Researcher: The target is an invasion protein from Hyphomicrobiales: MKHLTSPTVLLALICAGSAFAQAQRSPAAAQGQQRPAAAAPAPGGVSQPDNTTATYGDWTHRCQQGVGTRICEVVQTLQVQGQQGPVALVAVGRPVKTEPYKLVVQVAPNVTLGPNAGVRVALGEKDEGTLAAFSRCIPGGCFAEVSMSEDLLKRWRGYSDGGQLRFQDAANRPVTLPFSFRGFQAAAEALAREP

The starting binder is a nanobody: QVQLVESGGSLVQPGGSLRLSCAASGRITDNYVMGWFRQAPGKEREFVAAIFWGSGSTNYADSAKGRFTLSRDNTKNTVYLQMNSLKPDDTAVYYCAAFDYFSGLDPSPRKIYWGQGTQVTVSS

Folding the sequences together gives this model.
């Protein structure tokens, strides 16, 4: 009881104030006015670029900053009456202009898996379609992929009717989901202009 | 989940060479882009080089073209940055990064995975 010292309280306040006030020397060292030319993503030094979207009919062109490049795709989400939220996705993209296009489909996780399992992506009822093979499943669904040839892309860009996604559910029952080509040509032209 | 571990950073003399490695733990699919960034003292992190996992195609920053070569080993889930003709301006912490190209139904921005960094110092 006789050893209470008031100076201890004052020292704690001084230490708290001085340690924080002078740590800002980092801001002066971070003044690189010539750094606008560098577009590097980094925690603490570079903000993430904004996502961008543009709608073309039933297709959306969307982009975000990836690793060293802007990453773009054109997508359509599919809805089924009576369900909340999208149940499937069709996407076309390439990471840069020099890469081939890929066609990606995401469907619900309750599908048949195995050799040659996937989603057939067809241009109308009489088309056999292109097989996109299942590559992975996550809780949000299974992904099917295939390289998109120039001939297939050309057919899609010239097509004006409805498409079909065809696959088998986990009980081996056939499922058909319609999708739209409305706006695909304009969306694909926007995608093609990305570097 | 992807974790990245860099190695190979060292002190070298101007004009020297160095090879950086980045090993990925977890599944790297054909849709991944992997690459290198660097951050010099007092500067913002900048892009150096990237490789598209599926095709093996590479992209380089202007500062790296002709001097740096990016390659991959699919069997080890590893990318390599061969750095030749090193200059003092190449002194930085070098960070590995990885990114899945396709977003899927989740519209949220995809995460960029970062390594811890490896120090490269070029001085006499």
């Amino acid at each position: 009881m006789k050893h209470l010292t008031s100076p201890t309280v004052l020292l704690a306040l001084i230490c708290a104030g001085s340690a924080f006030a002078q740590a800002q020397r980092s801001p002066a060292a971070a003044q690189g006015q010539q750094r606008p030319a560098a577009a590097a993503p980094a925690p603490g030094g570079v903000s993430q670029p904004d996502n961008t979207t543009a709608t073309y009919g039933d297709w959306t062109h969307r982009c975000q900053q990836g690793v060293g490049t802007r990453i773009c795709e054109v997508v359509q989400t599919l809805q089924v009456q009576g369900q909340q939220g999208p149940v499937a996705l069709v996407a076309v993209g390439r990471p840069v202009k020099t890469e081939p296009y890929k066609l990606v489909v995401q469907v619900a996780p309750n599908v048949t898996l195995g050799p040659n399992a996937g989603v057939r992506v067809a241009l109308g009822e009489k088309d056999e379609g292109t097989l996109a093979a299942f590559s992975r499943c996550i809780p949000g669904g299974c992904f099917a992929e295939v390289s998109m040839s120039e001939d297939l892309l050309k057919r899609w860009r010239g097509y004006s009717d409805g498409g079909q996604l065809r696959f088998q559910d986990a009980a081996n029952r056939p499922v058909t989901l319609p999708f739209s080509f409305r706006g695909f040509q304009a969306a694909a032209e926007a995608l093609a202009r990305e570097p | 989940q992807v974790q990245l571990v860099e190695s190979g950073g060292s002190l070298v003399q101007p004009g020297g060479s160095l090879r950086l490695s980045c090993a990925a733990s977890g599944r790297i699919t054909d849709n991944y882009v992997m690459g290198w960034f660097r951050q010099a003292p007092g500067k913002e992190r900048e892009f150096v080089a990237a490789i598209f996992w599926g095709s093996g195609s590479t992209n380089y920053a202007d500062s790296a073209k002709g001097r740096f070569t990016l390659s991959r080993d699919n069997t080890k889930n590893t990318v390599y940055l061969q750095m030749n003709s090193l200059k003092p301006d190449d002194t930085a912490v070098y960070y590995c990064a990885a990114f899945d190209y396709f977003s899927g139904l989740d519209p949220s921005p995809r995460k960029i995975y970062w390594g811890q960094g490896t120090q490269v110092t070029v001085s006499s």

Where do they meet?

Modeller: On a face of target strands carrying Arg62, Gln64, Ile71, Glu73, Lys102 and Arg136, with loops around Val67 and Pro95. The binder's CDR3 lies across the strands, CDR2 meets the Pro95 loop, and framework residues help cover Val67. Numbering runs sequentially along each chain, without an antibody scheme. All structures and outcomes here are predictions, with no measured affinities behind them.

Researcher: Each trial modifies the parent sequence, the best design so far. Gain, loss or no change from G35A+A97T+F102M+S103G?

Modeller: A predicted loss, with no reliable pose. In the parent, binder Ala97 touches target Val67, Phe102 lies against the strands, and Ser103 hydrogen-bonds to target Arg62 and Glu73. Glycine cannot make those side-chain bonds, but no single replacement can be blamed.

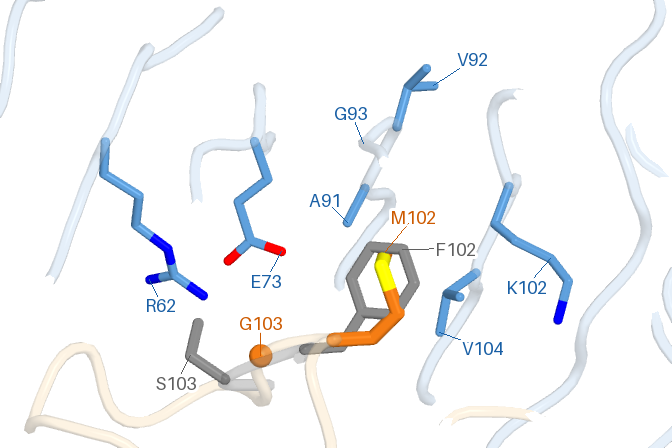
F102M+S103G near target Arg62, Glu73 and Val104, with old side chains gray, new ones orange and target residues blue. In every panel, a dashed line is a polar contact in that particular model; the discussion ignores those that don't recur across predictions.

Researcher: Evaluate F52Y+P109K: better binder, worse binder, or equivalent?

Modeller: A far better binder, as modelled, and the new parent. In CDR2, Tyr52 keeps phenylalanine's packing on target Pro95 and Glu99 and adds a hydrogen bond to target Lys102. Binder Lys109 finds no lasting partner. The hydroxyl may help, but the pose also shifts, bringing binder Val33 against target Pro95 and Val96.

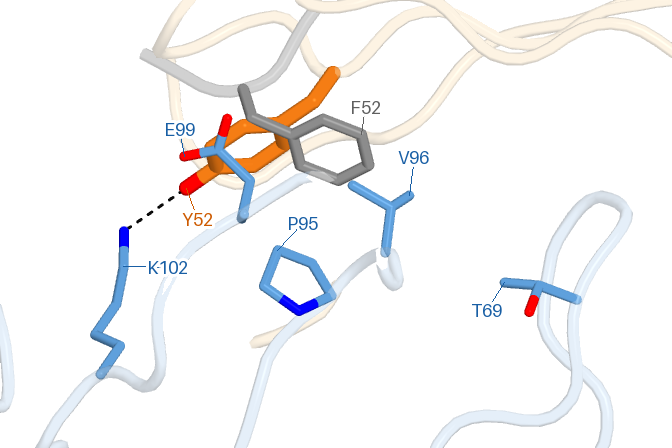
F52Y beside target Pro95, Glu99 and Lys102.

Researcher: Does Y52F+F99Y+F102L+R110Q render the binder less effective at binding the target?

Modeller: Yes, much less effective in the prediction. Binder Phe52 cannot bond to target Lys102, Leu102 loses the ring's contacts with target Arg136 and Phe143, and neutral Gln110 gives up a salt bridge to target Glu73. Binder Tyr99 gains a hydrogen bond to target Gln64, apparently too little compensation.

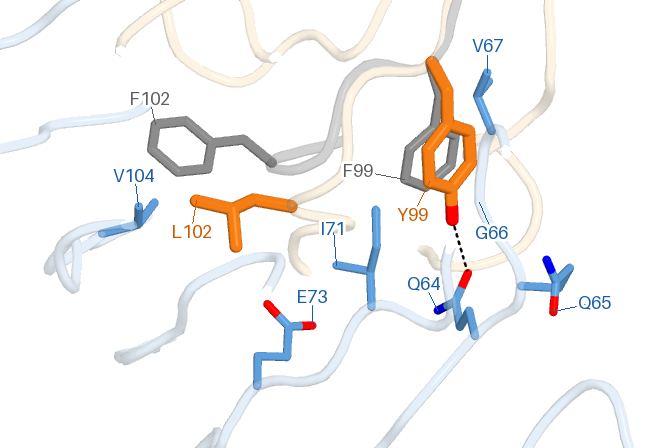
F102L+F99Y near target Gln64, Val67 and Val104.

Researcher: Gain, loss or no change from Y52R+D106I?

Modeller: A large predicted loss, and the complex has no convincing arrangement. Binder Asp106 has no steady partner to lose, whereas Tyr52 packs on target Pro95 and bonds to target Lys102. Arginine beside that lysine is plausibly unfavorable.

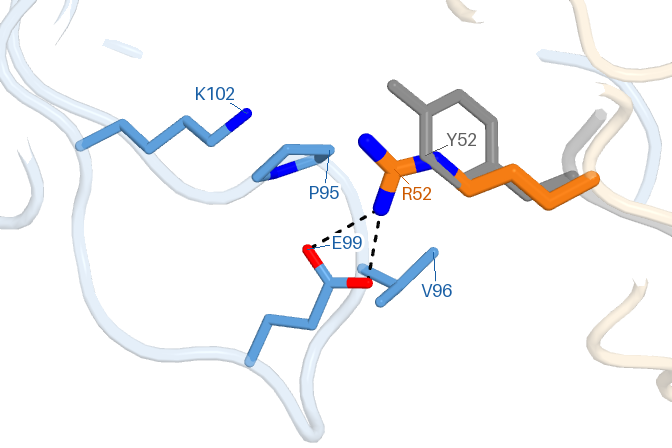
Y52R near target Pro95, Glu99 and Lys102.

Researcher: Evaluate D30S+F99V: better, worse or equivalent?

Modeller: A worse binder, by prediction. Binder position 30 stays out of contact, while Val99 keeps target Ile71 and adds Val67. The pose moves and binder Phe102 leaves target Arg136, but the contacts at the replaced positions don't explain the decline.

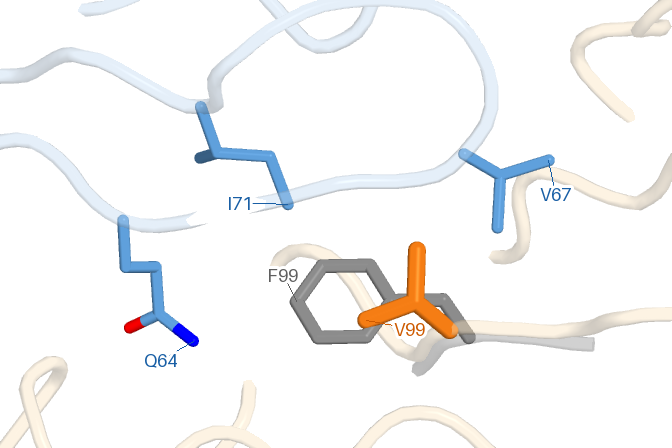
F99V beside target Val67 and Ile71.

Researcher: Does Y52F+D100E+L105V+R110D make the binder less effective?

Modeller: Yes, far less, as computed. Binder Phe52 loses the bond to target Lys102, and Glu100, despite keeping its charge, loses aspartate's salt bridge to target Arg136. Binder Val105 moves over to target Leu89 and Gln106. Asp110 reverses a charge that pairs with target Glu73 and loses steady contact. Any of these could contribute.

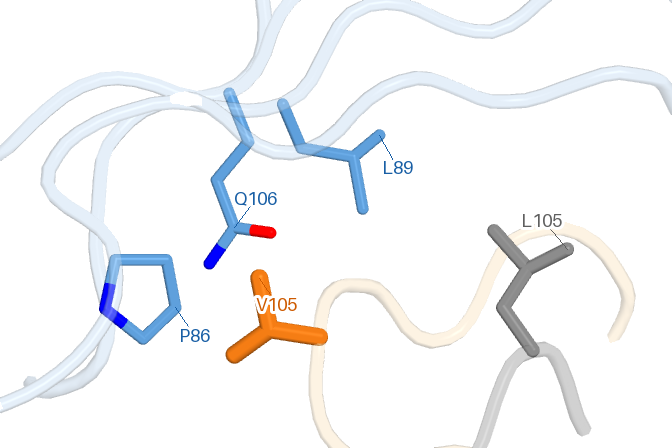
L105V near target Pro86, Leu89 and Gln106.

Researcher: Gain, loss or no change from T29H+N31G?

Modeller: A modelled loss. In CDR1, His29 packs on target Arg136, which threonine only grazes, while Gly31 loses asparagine's light touch there. Binder Tyr52 also loses its bond to target Lys102. Glycine may loosen the loop, though that is an inference.

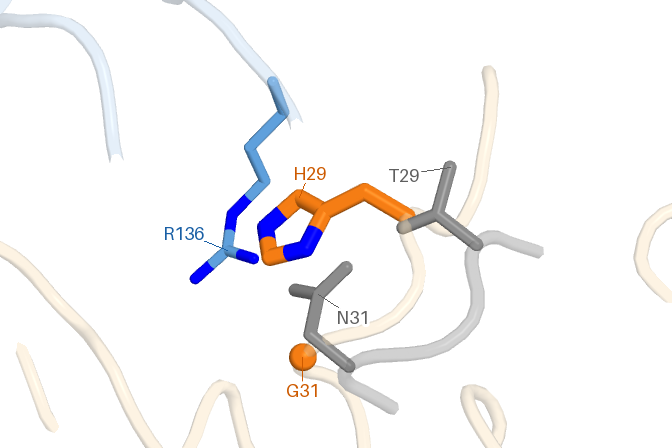
T29H+N31G beside target Arg136.

Researcher: Evaluate Y52R+F102Y: better, worse or equivalent?

Modeller: Predicted to be far worse. Binder Tyr102 keeps most of phenylalanine's packing and hydrogen-bonds to target Glu145. Arg52 still touches target Pro95, but trades the bond to target Lys102 for a close like charge, which supports the earlier suspicion of repulsion.

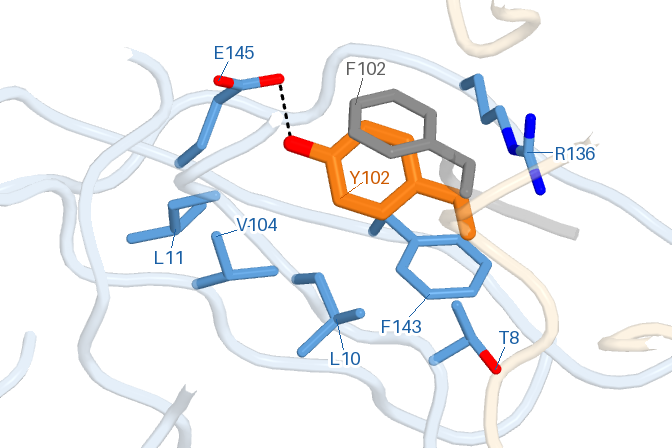
F102Y among target Val104, Arg136, Phe143 and Glu145.

Researcher: Does F102Y+R110D make the binder less effective?

Modeller: Yes, the prediction is less effective. Binder Tyr102 bonds to target Ser135 and Glu145, but Asp110 abandons arginine's contacts with target Gln64 and Glu73. An acid probably suits the neighborhood of Glu73 poorly, although the tyrosine's own effect remains unknown.

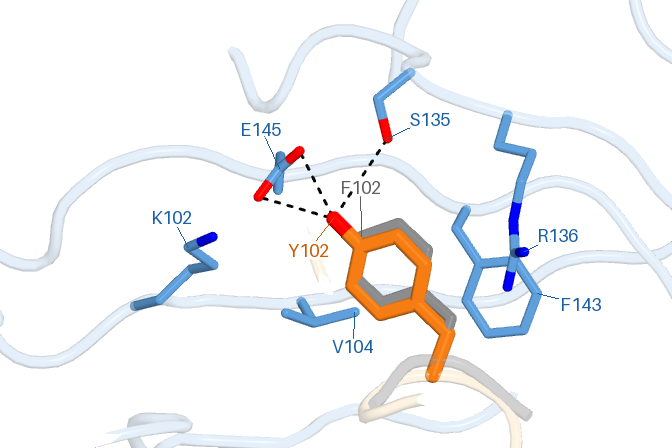
F102Y near target Ser135, Phe143 and Glu145.

Researcher: Gain, loss or no change from V33I+F99V?

Modeller: A predicted gain, so both enter the parent. Binder Ile33 keeps target Val67 while leaving Pro95 and Val96, and Val99 touches Val67 as well as Ile71. In the shifted pose, binder Asn31 bonds to target Lys102 and Glu145, while Tyr52 loses its Lys102 bond, which is evidently dispensable. F99V fares worse alongside D30S, so context matters; the two branched side chains may fit well together around target Val67.

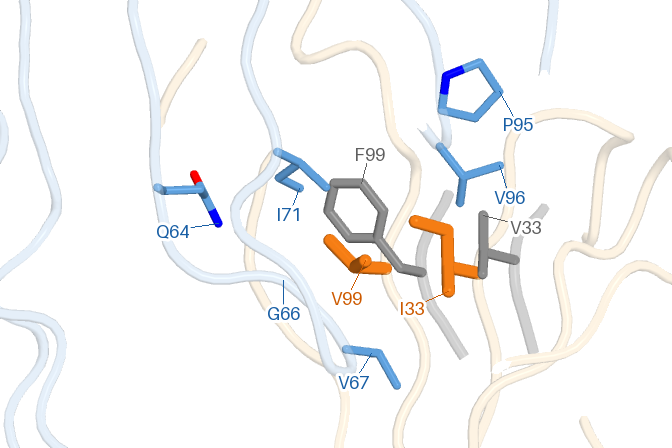
V33I+F99V around target Val67, Ile71 and Pro95.

Researcher: Evaluate L105I+R110I: better, worse or equivalent?

Modeller: Much worse, as modelled. Binder Ile105 keeps most of leucine's contacts, including the backbone bond to target Gln106. Ile110 still touches target Gln64, but loses the backbone bond there, the packing on Ile71 and the salt bridge to Glu73. That makes position 110 the likelier cause.

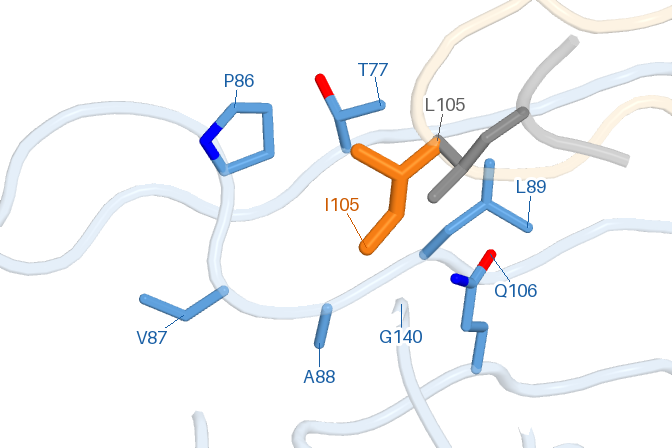
L105I beside target Pro86, Leu89 and Gln106.

Researcher: Does A50D+V99A make the binder less effective?

Modeller: Yes, in the prediction. Binder Asp50 gains a hydrogen bond to the backbone of target Gly68, but Ala99 loses target Ile71 and only brushes Val67. Alanine may be too small for this hydrophobic patch. The pose also shifts, separating binder Arg110 from target Glu73.

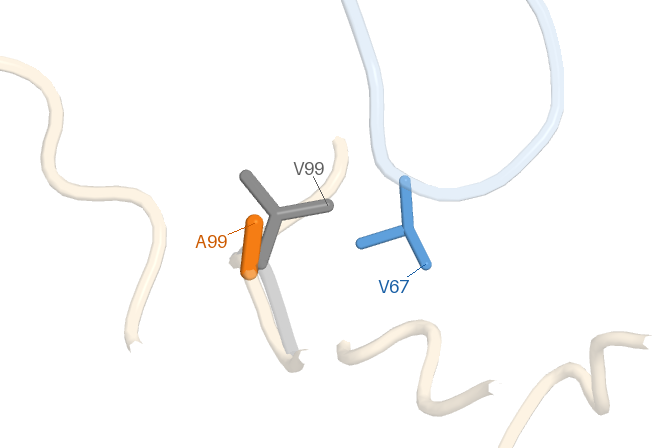
V99A beside target Val67.

Researcher: Gain, loss or no change from Y101W+S103E?

Modeller: A computed loss. Binder Trp101 retains tyrosine's packing but loses its hydrogen bonds to the target backbone at Cys72 and Arg94. Glu103 loses serine's bonds to target Arg62 and Glu73, perhaps repelled by the latter. The larger ring doesn't appear to make up for the missing polar contacts.

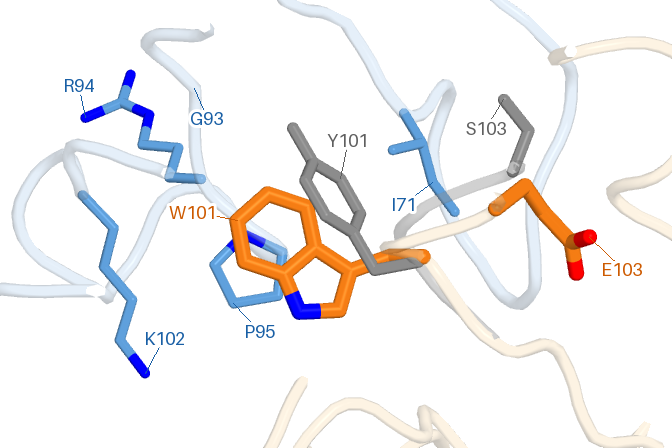
Y101W+S103E near target Ile71, Arg94 and Pro95.

Researcher: Evaluate D100G+Y101D: better, worse or equivalent?

Modeller: Far worse, by prediction. Binder Gly100 cannot form the salt bridge to target Arg136. Asp101 makes one with target Lys102, but gives up tyrosine's packing on target Ile71 and Gly93 and its bonds to the Cys72 and Arg94 backbone. A new charge pair seems a poor exchange for all that.

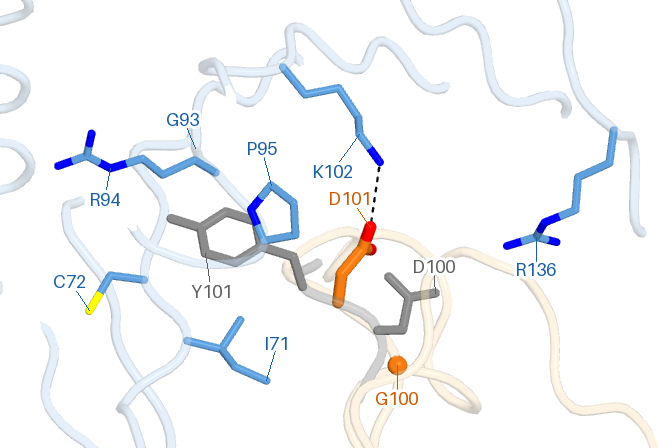
D100G+Y101D near target Ile71, Lys102 and Arg136.

Researcher: Does Y101Q+F102R+S103R+L105Q make the binder less effective?

Modeller: No, it is predicted to be more effective and becomes the parent. CDR3 rearranges its contacts. Binder Arg103 packs on target Ile71, Glu73 and Gly93 and takes over the bonds Tyr101 makes to the Cys72 and Arg94 backbone. Binder Gln101 retains target Ile71 and Pro95, and Arg102 moves onto target Phe143 despite the like charge of nearby Arg136. Binder Gln105 trades leucine's packing for a backbone bond to target Arg62. Arginine's reach and hydrogen-bond donors plausibly let position 103 replace the tyrosine, but the credit belongs to the whole set.

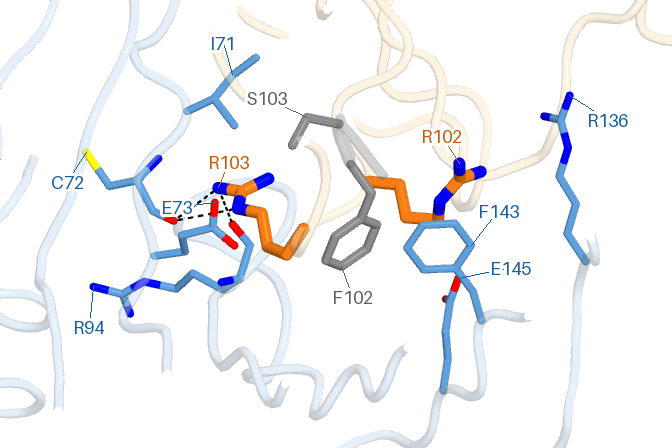
S103R+F102R near target Cys72, Glu73, Arg94 and Phe143.

Researcher: Gain, loss or no change from N31S+R110G?

Modeller: A large modelled loss, with no trustworthy pose. In the parent, binder Asn31 bonds to target Glu145, and Arg110 bonds to target Gln64 and lies against Ile71. Arg110 has no salt bridge to target Glu73 in this parent, so its value may also lie in length and hydrogen bonding, which glycine cannot supply.

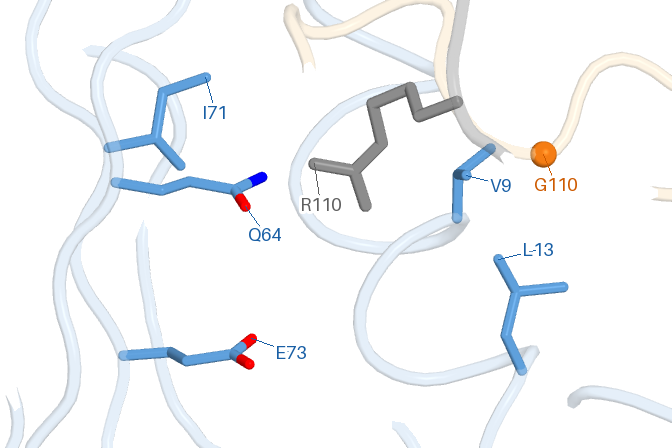
R110G near target Gln64, Ile71 and Glu73.

Researcher: Evaluate A98T+D106N: better, worse or equivalent?

Modeller: About equivalent in the prediction, and the parent stays. Binder position 98 only grazes target Val67 either way, and 106 remains without a partner. Binder Arg102 gains a bond to target Ser135 while Asn31 loses its bond to target Glu145. These peripheral positions seem to tolerate modest changes.

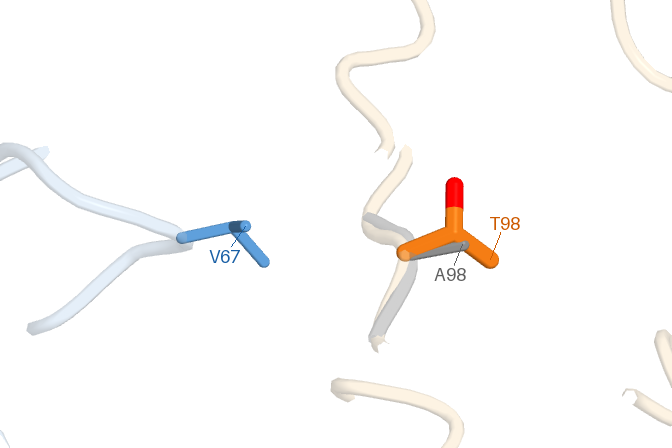
A98T near target Val67.

Researcher: Does Y52R+S55N+R103S+R110V make the binder less effective?

Modeller: Yes, much less, as predicted, and no dependable pose emerges. The replacements alter binder Tyr52 on the target's Pro95 loop, Ser55 bonded to target Glu99, Arg103 bonded to the target backbone, and Arg110 at target Gln64. Their shares of the loss cannot be separated.

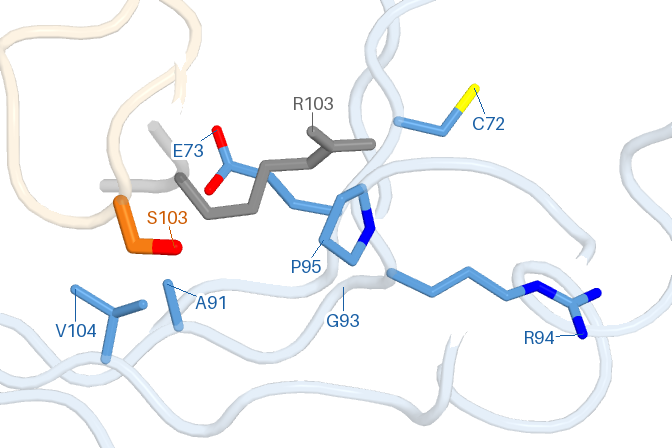
R103S near target Cys72, Glu73 and Arg94.

Researcher: Which design comes out best overall?

Modeller: The one carrying F52Y+P109K, V33I+F99V and Y101Q+F102R+S103R+L105Q. It is predicted to bind far better than the start, with a confidently modelled interface: QVQLVESGGSLVQPGGSLRLSCAASGRITDNYIMGWFRQAPGKEREFVAAIYWGSGSTNYADSAKGRFTLSRDNTKNTVYLQMNSLKPDDTAVYYCAAVDQRRGQDPSKRKIYWGQGTQVTVSS

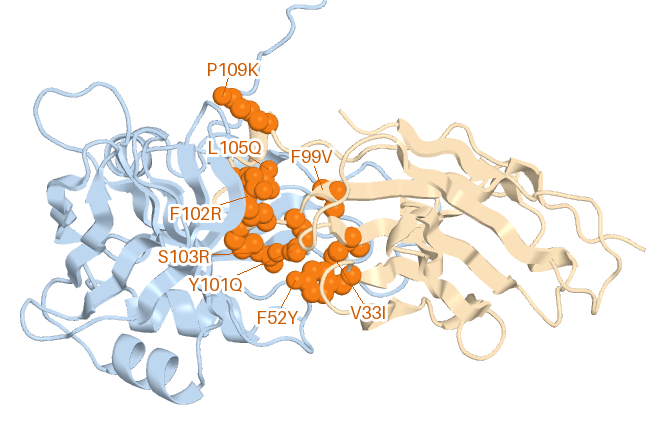
The whole final complex, with the target pale blue, the binder pale orange and side chains differing from the start as orange spheres.

Researcher: What does this target want from a binder?

Modeller: The predictions favor hydrophobic cover for target Val67 and Ile71, supplied by binder Ile33 and Val99 with help from Phe37 and Ala97. On the target's Pro95 loop they favor binder Tyr52, with Ser55 and Ser57 bonding to target Glu99. The target backbone at Cys72 and Arg94 appears to want a long hydrogen-bond donor, either binder Tyr101 or Arg103 in the rearranged CDR3. They also favor keeping binder Asp100 opposite target Arg136 and Arg110 against target Gln64.

They disfavor arginine at binder position 52 near target Lys102, acids at 103 or 110 near target Glu73, and alanine at 99. Every variant that replaces binder Arg110 fares worse. All these replacements come in combinations, so each preference is an inference, and a new contact alone is no guarantee of better predicted binding.